Interviewer: The target is a ChrR-like cupin domain-containing protein: MSNAIVSKALEAIARHVGVEDSPWIPNHLFPGVEFRLLQADVKRGFHVMAGRLPGDLGVEIHRHTGPVQMFTLAGAWKYLEHEFVNRAGSYLYEPVDSVHTFHVLPGDEITETLSVVHGDTEYLDEDGKVVKRSNAALTLANYYASCEQAGVPRSNAILL

The starting design is a 63-residue minibinder: KEMILFMFYRNKKGKVVYNIEAIFDEDDYEEAYDDLLEKIKEVMKKKGDEDDAEIIYYMYDLD

Predicted starting complex, target first:
Amino acid sequence: MSNAIVSKALEAIARHVGVEDSPWIPNHLFPGVEFRLLQADVKRGFHVMAGRLPGDLGVEIHRHTGPVQMFTLAGAWKYLEHEFVNRAGSYLYEPVDSVHTFHVLPGDEITETLSVVHGDTEYLDEDGKVVKRSNAALTLANYYASCEQAGVPRSNAILL
Amino acid sequence: KEMILFMFYRNKKGKVVYNIEAIFDEDDYEEAYDDLLEKIKEVMKKKGDEDDAEIIYYMYDLD
Repeated sequence: MSNAIVSKALEAIARHVGVEDSPWIPNHLFPGVEFRLLQADVKRGFHVMAGRLPGDLGVEIHRHTGPVQMFTLAGAWKYLEHEFVNRAGSYLYEPVDSVHTFHVLPGDEITETLSVVHGDTEYLDEDGKVVKRSNAALTLANYYASCEQAGVPRSNAILL
Repeated sequence: KEMILFMFYRNKKGKVVYNIEAIFDEDDYEEAYDDLLEKIKEVMKKKGDEDDAEIIYYMYDLD
């Protein structure tokens, strides 16, 4: 019993995912977008990913059922509903039930983001009905599909 | 063994209009597939897309 406890403690060590372990791949669902999947914890309901987004990219209005932590590493983007612009070094916190419309500013610079997303992202139609969603399970499934479409192997380093 | 079925359709312009998923035990595959297919076809009919749309699905292990 005590040896098992020590063994479990030693298993609780830092995990690292480098660029070589989770390369940028084309996103099968979003032409022109690339991503790296870093973590997809289906049981706890969150995922961590990096994105490369082309200028003028728009994402239709959506609601988050859990909080989102978003870091901007390059480029510029904003929510149409707000005056502020996210640029390199910006941190954005999205509370539960936030609703907004994502837009990358025009230009040739690629916008790079890193996000921790809890729960679902619910994409809404003009009547406010959910027509699409994203979550940890769907993000993992899309990662597998994106690897298949790009002809690249799945990474063993992605934290599940 | 736990599985995910991810199903969506693209309209004639190639845009993903709707997606739906199910997480299910592999023994329940046929029920999960039929359920999602029925739901997506209902949405396609309501949006007027049933003649021109492409239904795509993927299935993967979650374990």

Where do they meet?

Designer: The site includes the target's helix from Ala137 to Gln149, its strand from Val131 to Ser134, and its loop carrying His28, Leu29 and Phe30. Every structure and effect on binding here is computed rather than measured.

Interviewer: Which way does binding move with the binder mutation Leu62 to Val?

Designer: It is predicted to deteriorate. Leu62, in the binder's tail, only grazes target Val42 and Leu140. The valine candidate has no reliable pose, and such light contacts do not explain the loss.

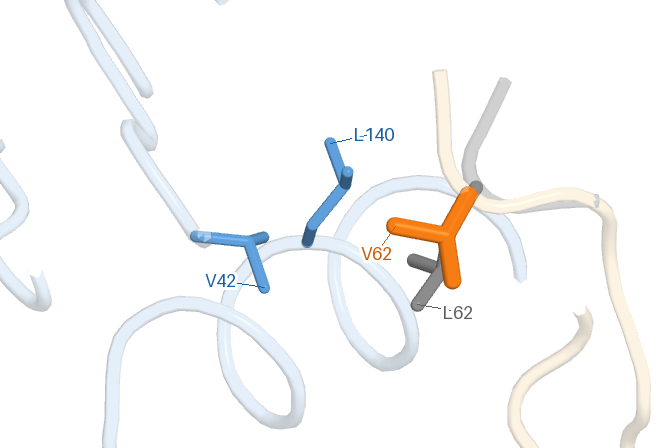
Leu62 to Val on the earlier pose near target Val42 and Leu140, with the old side chain gray, the new one orange and target residues blue. Each close-up shows one of several predicted models, with close polar atoms joined by dashes; the text follows the consensus of the predictions, so the two can differ.

Interviewer: Does Tyr58 to Trp reduce affinity?

Designer: Yes, predicted affinity falls. Tyr58, on the binder's third strand, hydrogen-bonds to target His28 and rests against it and Ala145. Tryptophan is bulkier and lacks the hydroxyl, so it may fit poorly, though its placement is uncertain.

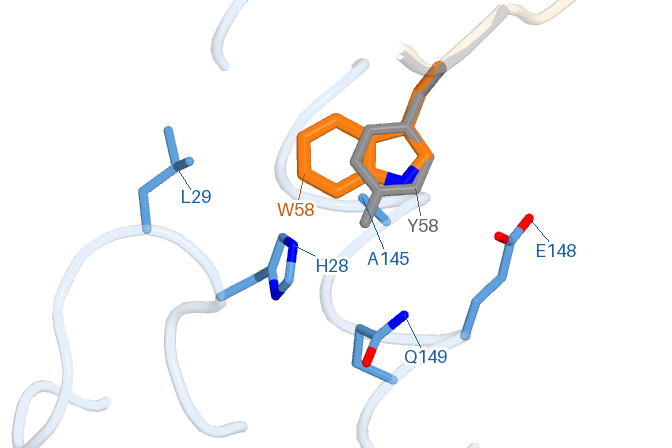
Tyr58 to Trp on the earlier pose, with target His28, Leu29, Ala145, Glu148 and Gln149.

Interviewer: Is Glu21 to Pro better, worse or equivalent?

Designer: A worse binder, as modelled. Glu21, on the second strand, forms a salt bridge with target Arg133, hydrogen-bonds to Asn135 and touches Leu138. No dependable pose emerges with proline, which removes the charge and may distort the strand.

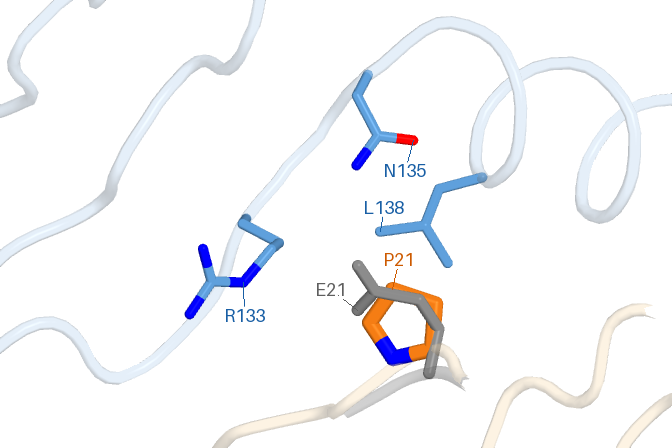
Glu21 to Pro on the earlier pose, with target Arg133, Asn135 and Leu138.

Interviewer: What happens to binding with Arg10 to Val?

Designer: It is expected to weaken. Arg10, on the first strand, hydrogen-bonds to the backbone of target His28. Valine's side chain cannot do that, and the candidate is not placed with confidence.

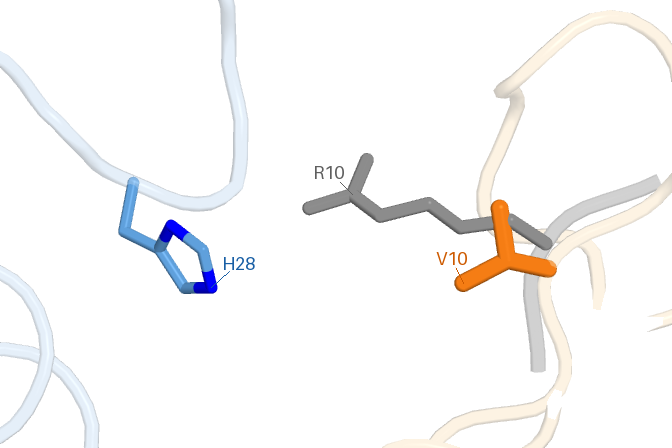
Arg10 to Val on the earlier pose, with target His28.

Interviewer: Does Arg10 to Met lower affinity?

Designer: Yes, in the prediction, and the pose is uncertain. Methionine is long and flexible but has neither arginine's charge nor its hydrogen-bond donors, so reach alone seems insufficient.

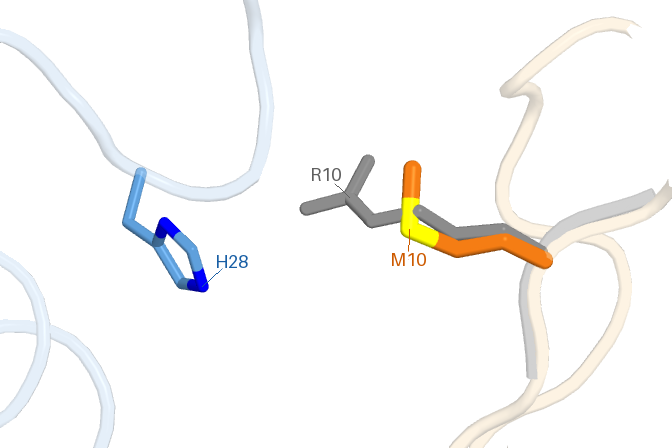
Arg10 to Met on the earlier pose, with target His28.

Interviewer: How does Arg10 to Trp rate?

Designer: As a worse predicted binder, again without a clear pose. Tryptophan can donate a hydrogen bond, but its rigid ring may not present that donor to the target's backbone as arginine does.

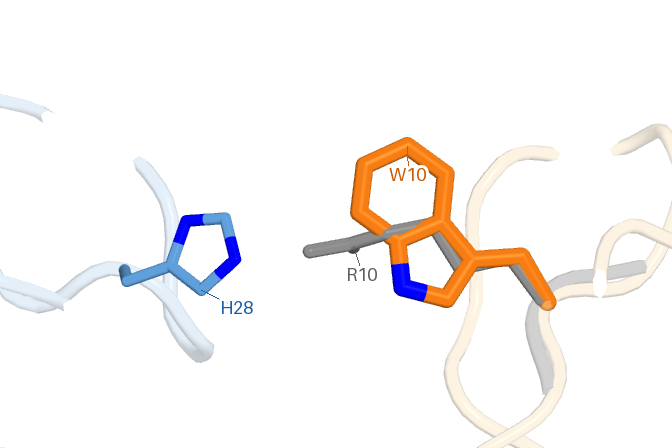
Arg10 to Trp on the earlier pose, with target His28.

Interviewer: Does Asp61 to Ile shift binding either way?

Designer: Predicted binding stays about the same. Either residue at this third-strand position only brushes target Tyr144. Binder Phe6 loses contact with target Ala141, and binder Glu21 its hydrogen bond to target Asn135, at no evident cost. The mutation is not kept.

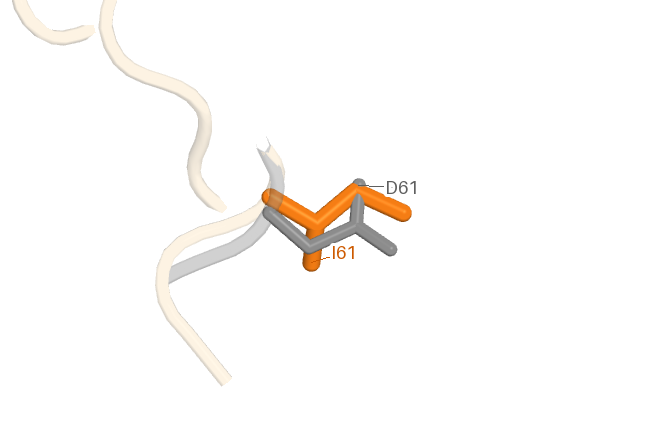
Asp61 to Ile, with no target residue close enough to draw.

Interviewer: Does Leu62 to Ala cost affinity?

Designer: Yes, by the computation, with no trustworthy pose. Both alanine and valine shorten this side chain, so size may matter, although leucine's faint contacts with target Val42 and Leu140 offer little explanation.

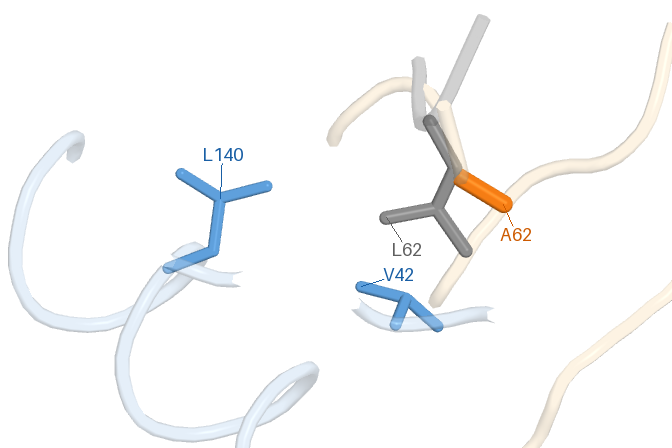
Leu62 to Ala on the earlier pose, with target Val42 and Leu140.

Interviewer: Tyr58 to Met: better, worse or equivalent?

Designer: Worse for predicted binding. Methionine gives up the ring and hydroxyl with which tyrosine meets target His28 and Ala145. Its own contacts are uncertain, but being hydrophobic is apparently not enough.

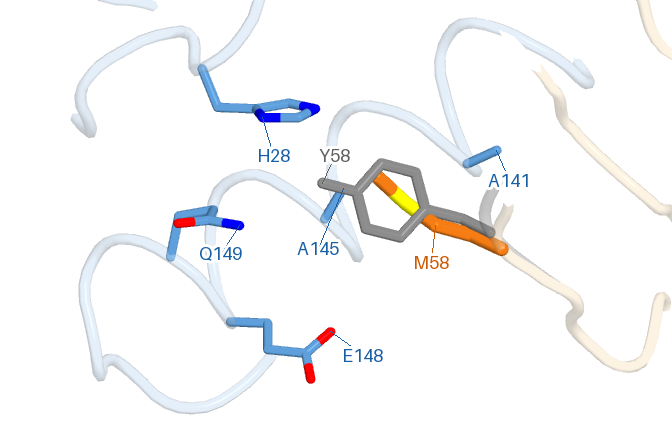
Tyr58 to Met, with target His28, Ala141, Ala145, Glu148 and Gln149.

Interviewer: In which direction does Asn19 to Tyr take binding?

Designer: Downward, as modelled. Asn19, on the second strand, lies against target Lys132 and hydrogen-bonds to the backbone of Arg133. A large ring may forfeit that bond, but there is no firm pose to confirm it.

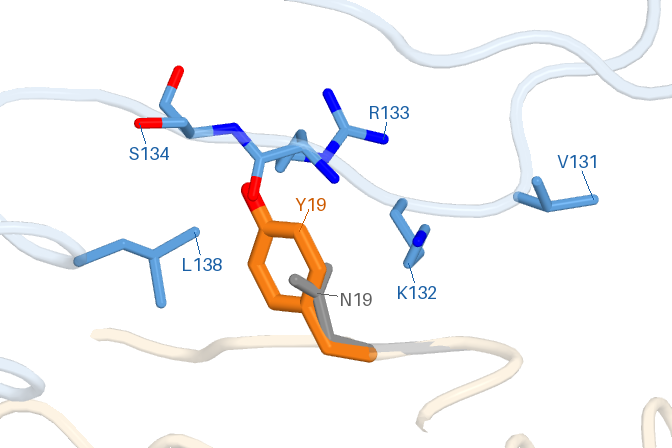
Asn19 to Tyr on the earlier pose, with target Val131 through Ser134 and Leu138.

Interviewer: Does Tyr60 to Lys reduce affinity?

Designer: Yes, it is predicted to. Tyr60, on the third strand, lies along target Ala141, Tyr144, Ala145 and Glu148, hydrogen-bonding to Glu148 and the backbone of Ala145. Lysine could in principle pair with that glutamate, but it yields no convincing pose and probably cannot replace the ring's broad packing.

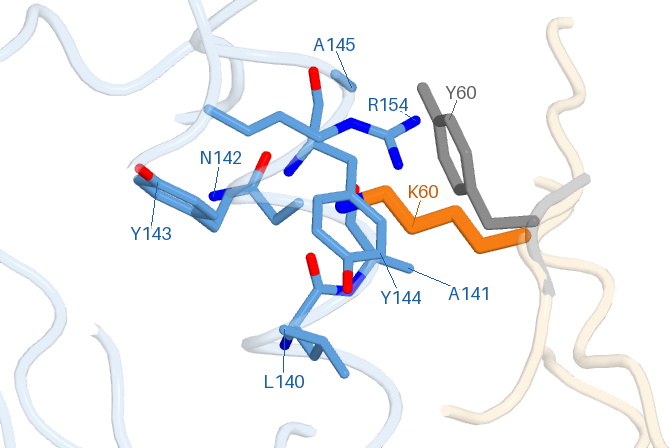
Tyr60 to Lys on the earlier pose, with target Leu140 through Ala145 and Arg154.

Interviewer: How do you evaluate Phe8 to Tyr?

Designer: As a better predicted binder, so it replaces the starting sequence as the working design. Either ring on the first strand sits against target Leu29. Binder Phe6 loses its contact with target Ala141, and binder Glu21 its hydrogen bond to target Asn135. The added hydroxyl may suit the loop's polar surroundings, but these contacts do not explain the gain.

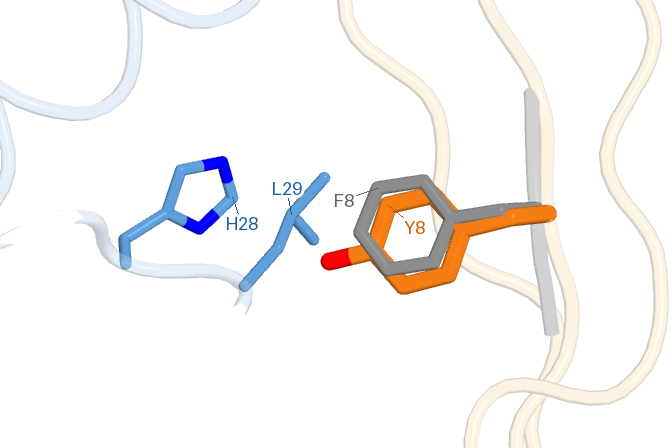
Phe8 to Tyr, with target His28 and Leu29.

Interviewer: Which way does binding go with Tyr58 to Glu?

Designer: It deteriorates sharply in the prediction. In the working design, Tyr58 packs against target His28 and Ala145. Glutamate cannot be placed reliably, and it probably both loses that packing and brings a charge to a partly nonpolar surface.

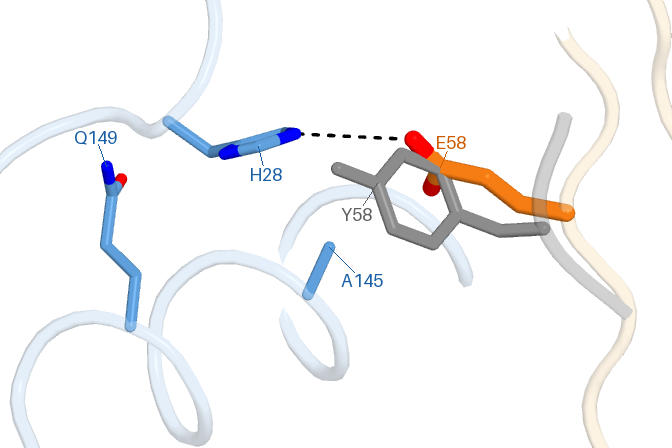
Tyr58 to Glu, with target His28, Ala145 and Gln149.

Interviewer: Does Glu21 to Lys lower affinity?

Designer: Yes, computed affinity drops greatly, and the pose is unresolved. Glu21's steady contact in this working design is just packing against target Leu138. Still, target Arg133 is nearby, so reversing the charge may introduce repulsion.

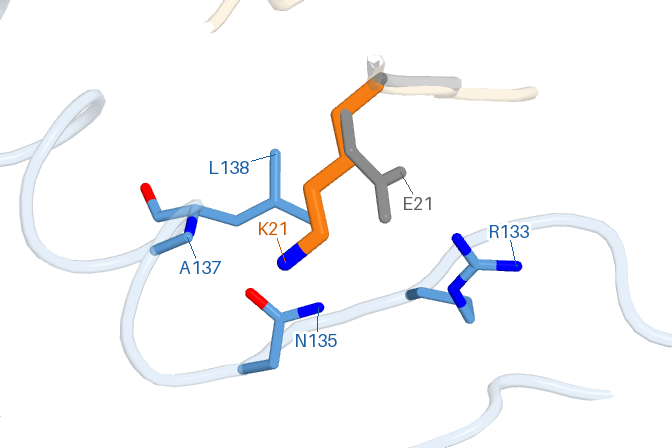
Glu21 to Lys on the earlier pose, with target Arg133, Asn135, Ala137 and Leu138.

Interviewer: On this working design, is Asn19 to Tyr better, worse or equivalent?

Designer: A far better binder, as predicted, and it is carried forward. Asn19 here touches target Lys132 and hydrogen-bonds to the backbone at Val131 and Arg133. Tyrosine trades those bonds for packing against target Leu29, Phe30, Lys132 and Leu138, plausibly burying a largely hydrophobic patch. Binder Phe6 also gains contact with target Ala141, Asn142 and Ala145. Meanwhile, binder Ile4 leaves target Leu138, binder Tyr60 leaves target Ala141, and binder Val16 loses its backbone hydrogen bond to target Lys132.

The same mutation is unfavorable in the starting design, which differs only at binder position 8, so its benefit appears to depend on Tyr8.

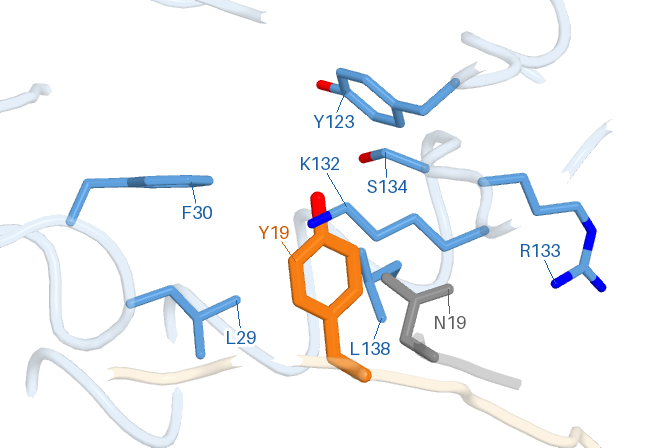
Asn19 to Tyr, with target residues including Leu29, Phe30, Lys132 and Leu138.

Interviewer: How does binding respond to Phe6 to Leu?

Designer: It is predicted to improve, and this becomes the working design. Phe6, on the first strand, touches target Leu29, Leu138, Ala141, Asn142 and Ala145, whereas leucine keeps only Ala141. However, binder Ile4 now reaches target Leu140 and Tyr144, and binder Ile23 reaches target Val42. The smaller side chain may let the sheet settle differently. That seems to outweigh losing binder Val16's contact with target Leu29, and hydrogen bonds from binder Glu21 and Tyr60 to target Asn135 and the Ala145 backbone, respectively.

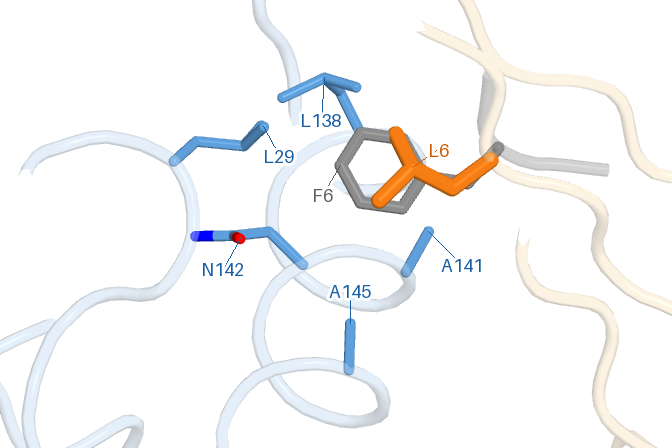
Phe6 to Leu, with target Leu29, Leu138, Ala141, Asn142 and Ala145.

Interviewer: Does Val17 to Ala reduce affinity?

Designer: No, expected affinity is about the same. Either residue on the second strand only skims target Lys132. Binder Val16 regains target Leu29 without clear benefit, and the working design keeps Val17.

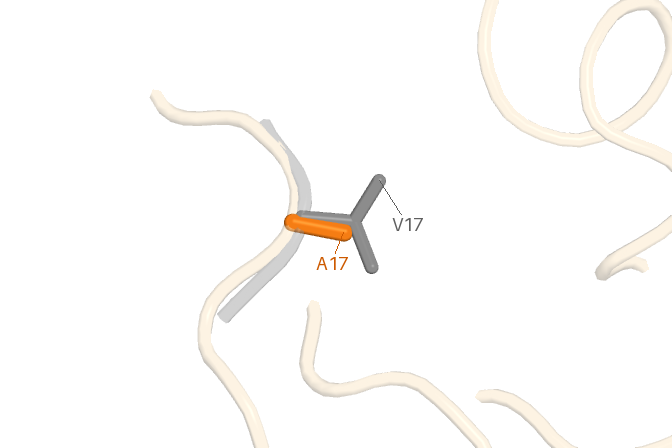
Val17 to Ala, with no target residue close enough to draw.

Interviewer: What is the verdict on Glu21 to Asp?

Designer: A worse binder, as computed. In this working design, Glu21 forms the salt bridge with target Arg133 and touches Ala137 and Leu138. Aspartate retains only Leu138, suggesting that it has the charge but lacks the reach. Binder Ile4 and Ile23 also lose their recently gained contacts. New packing by binder Leu6, Val16 and Tyr58, against target Leu138, Leu29 and Gln149 respectively, does not compensate.

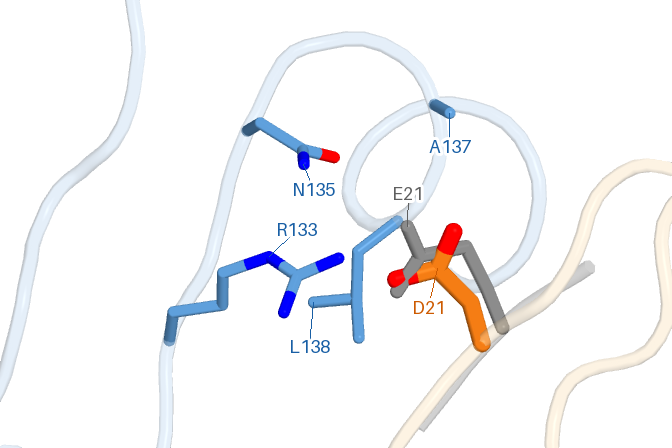
Glu21 to Asp, with target Arg133, Asn135, Ala137 and Leu138.

Interviewer: Does Lys39 to Glu move binding in either direction?

Designer: No real change is predicted. This position on the binder's helix makes no lasting target contact with either charge, which probably explains the indifference. Lys39 stays.

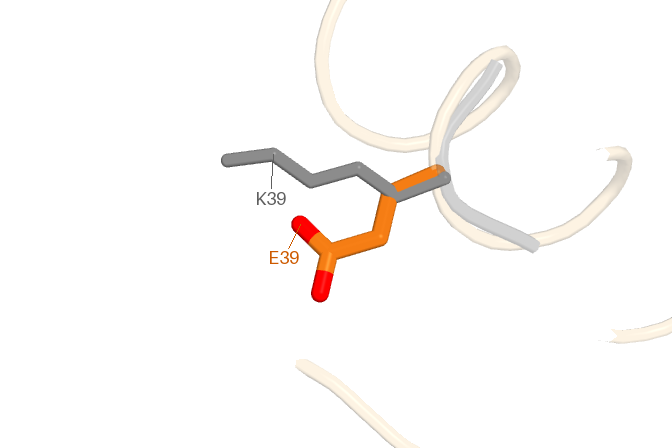
Lys39 to Glu, with no target residue close enough to draw.

Interviewer: Which design is best overall?

Designer: The one combining Phe8 to Tyr, Asn19 to Tyr and Phe6 to Leu. It has a confidently modelled interface and is predicted to bind far better than the start: KEMILLMYYRNKKGKVVYYIEAIFDEDDYEEAYDDLLEKIKEVMKKKGDEDDAEIIYYMYDLD

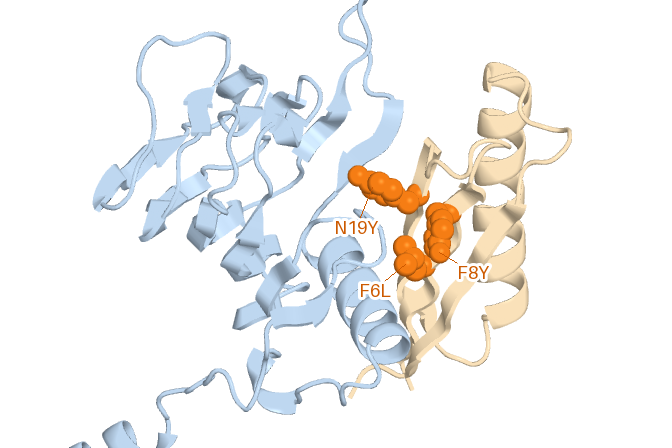
The final complex, with the target pale blue, the binder pale orange and side chains that differ from the start as orange spheres.

Interviewer: What does this target want from a binder?

Designer: The predictions favor a sheet that presents tyrosines and aliphatic side chains to the target's loop and helix. Binder Tyr8 packs against target His28 and Leu29 and, in the final model, hydrogen-bonds to His28. With it present, binder Tyr19 covers target Leu29, Phe30, Lys132 and Leu138. Leucine is preferred to phenylalanine at binder position 6, against target Ala141, while binder Ile4 meets the same helix and Ile23 meets target Val42.

On the binder's third strand, they favor Tyr58 and Tyr60, which combine packing along the helix with hydrogen bonds to target Gln149 and Glu148, respectively. At binder position 21 they favor glutamate, an acid long enough to reach target Arg133, over aspartate, proline and especially lysine.

They argue against replacing those third-strand tyrosines, above all with an acid at 58. Substitutions at binder Arg10 and Leu62 also fare poorly in the starting design, although neither residue is among the final interface's main contacts. The mutations tried at binder positions 17, 39 and 61, which have little or no contact with the target, offer no predicted gain.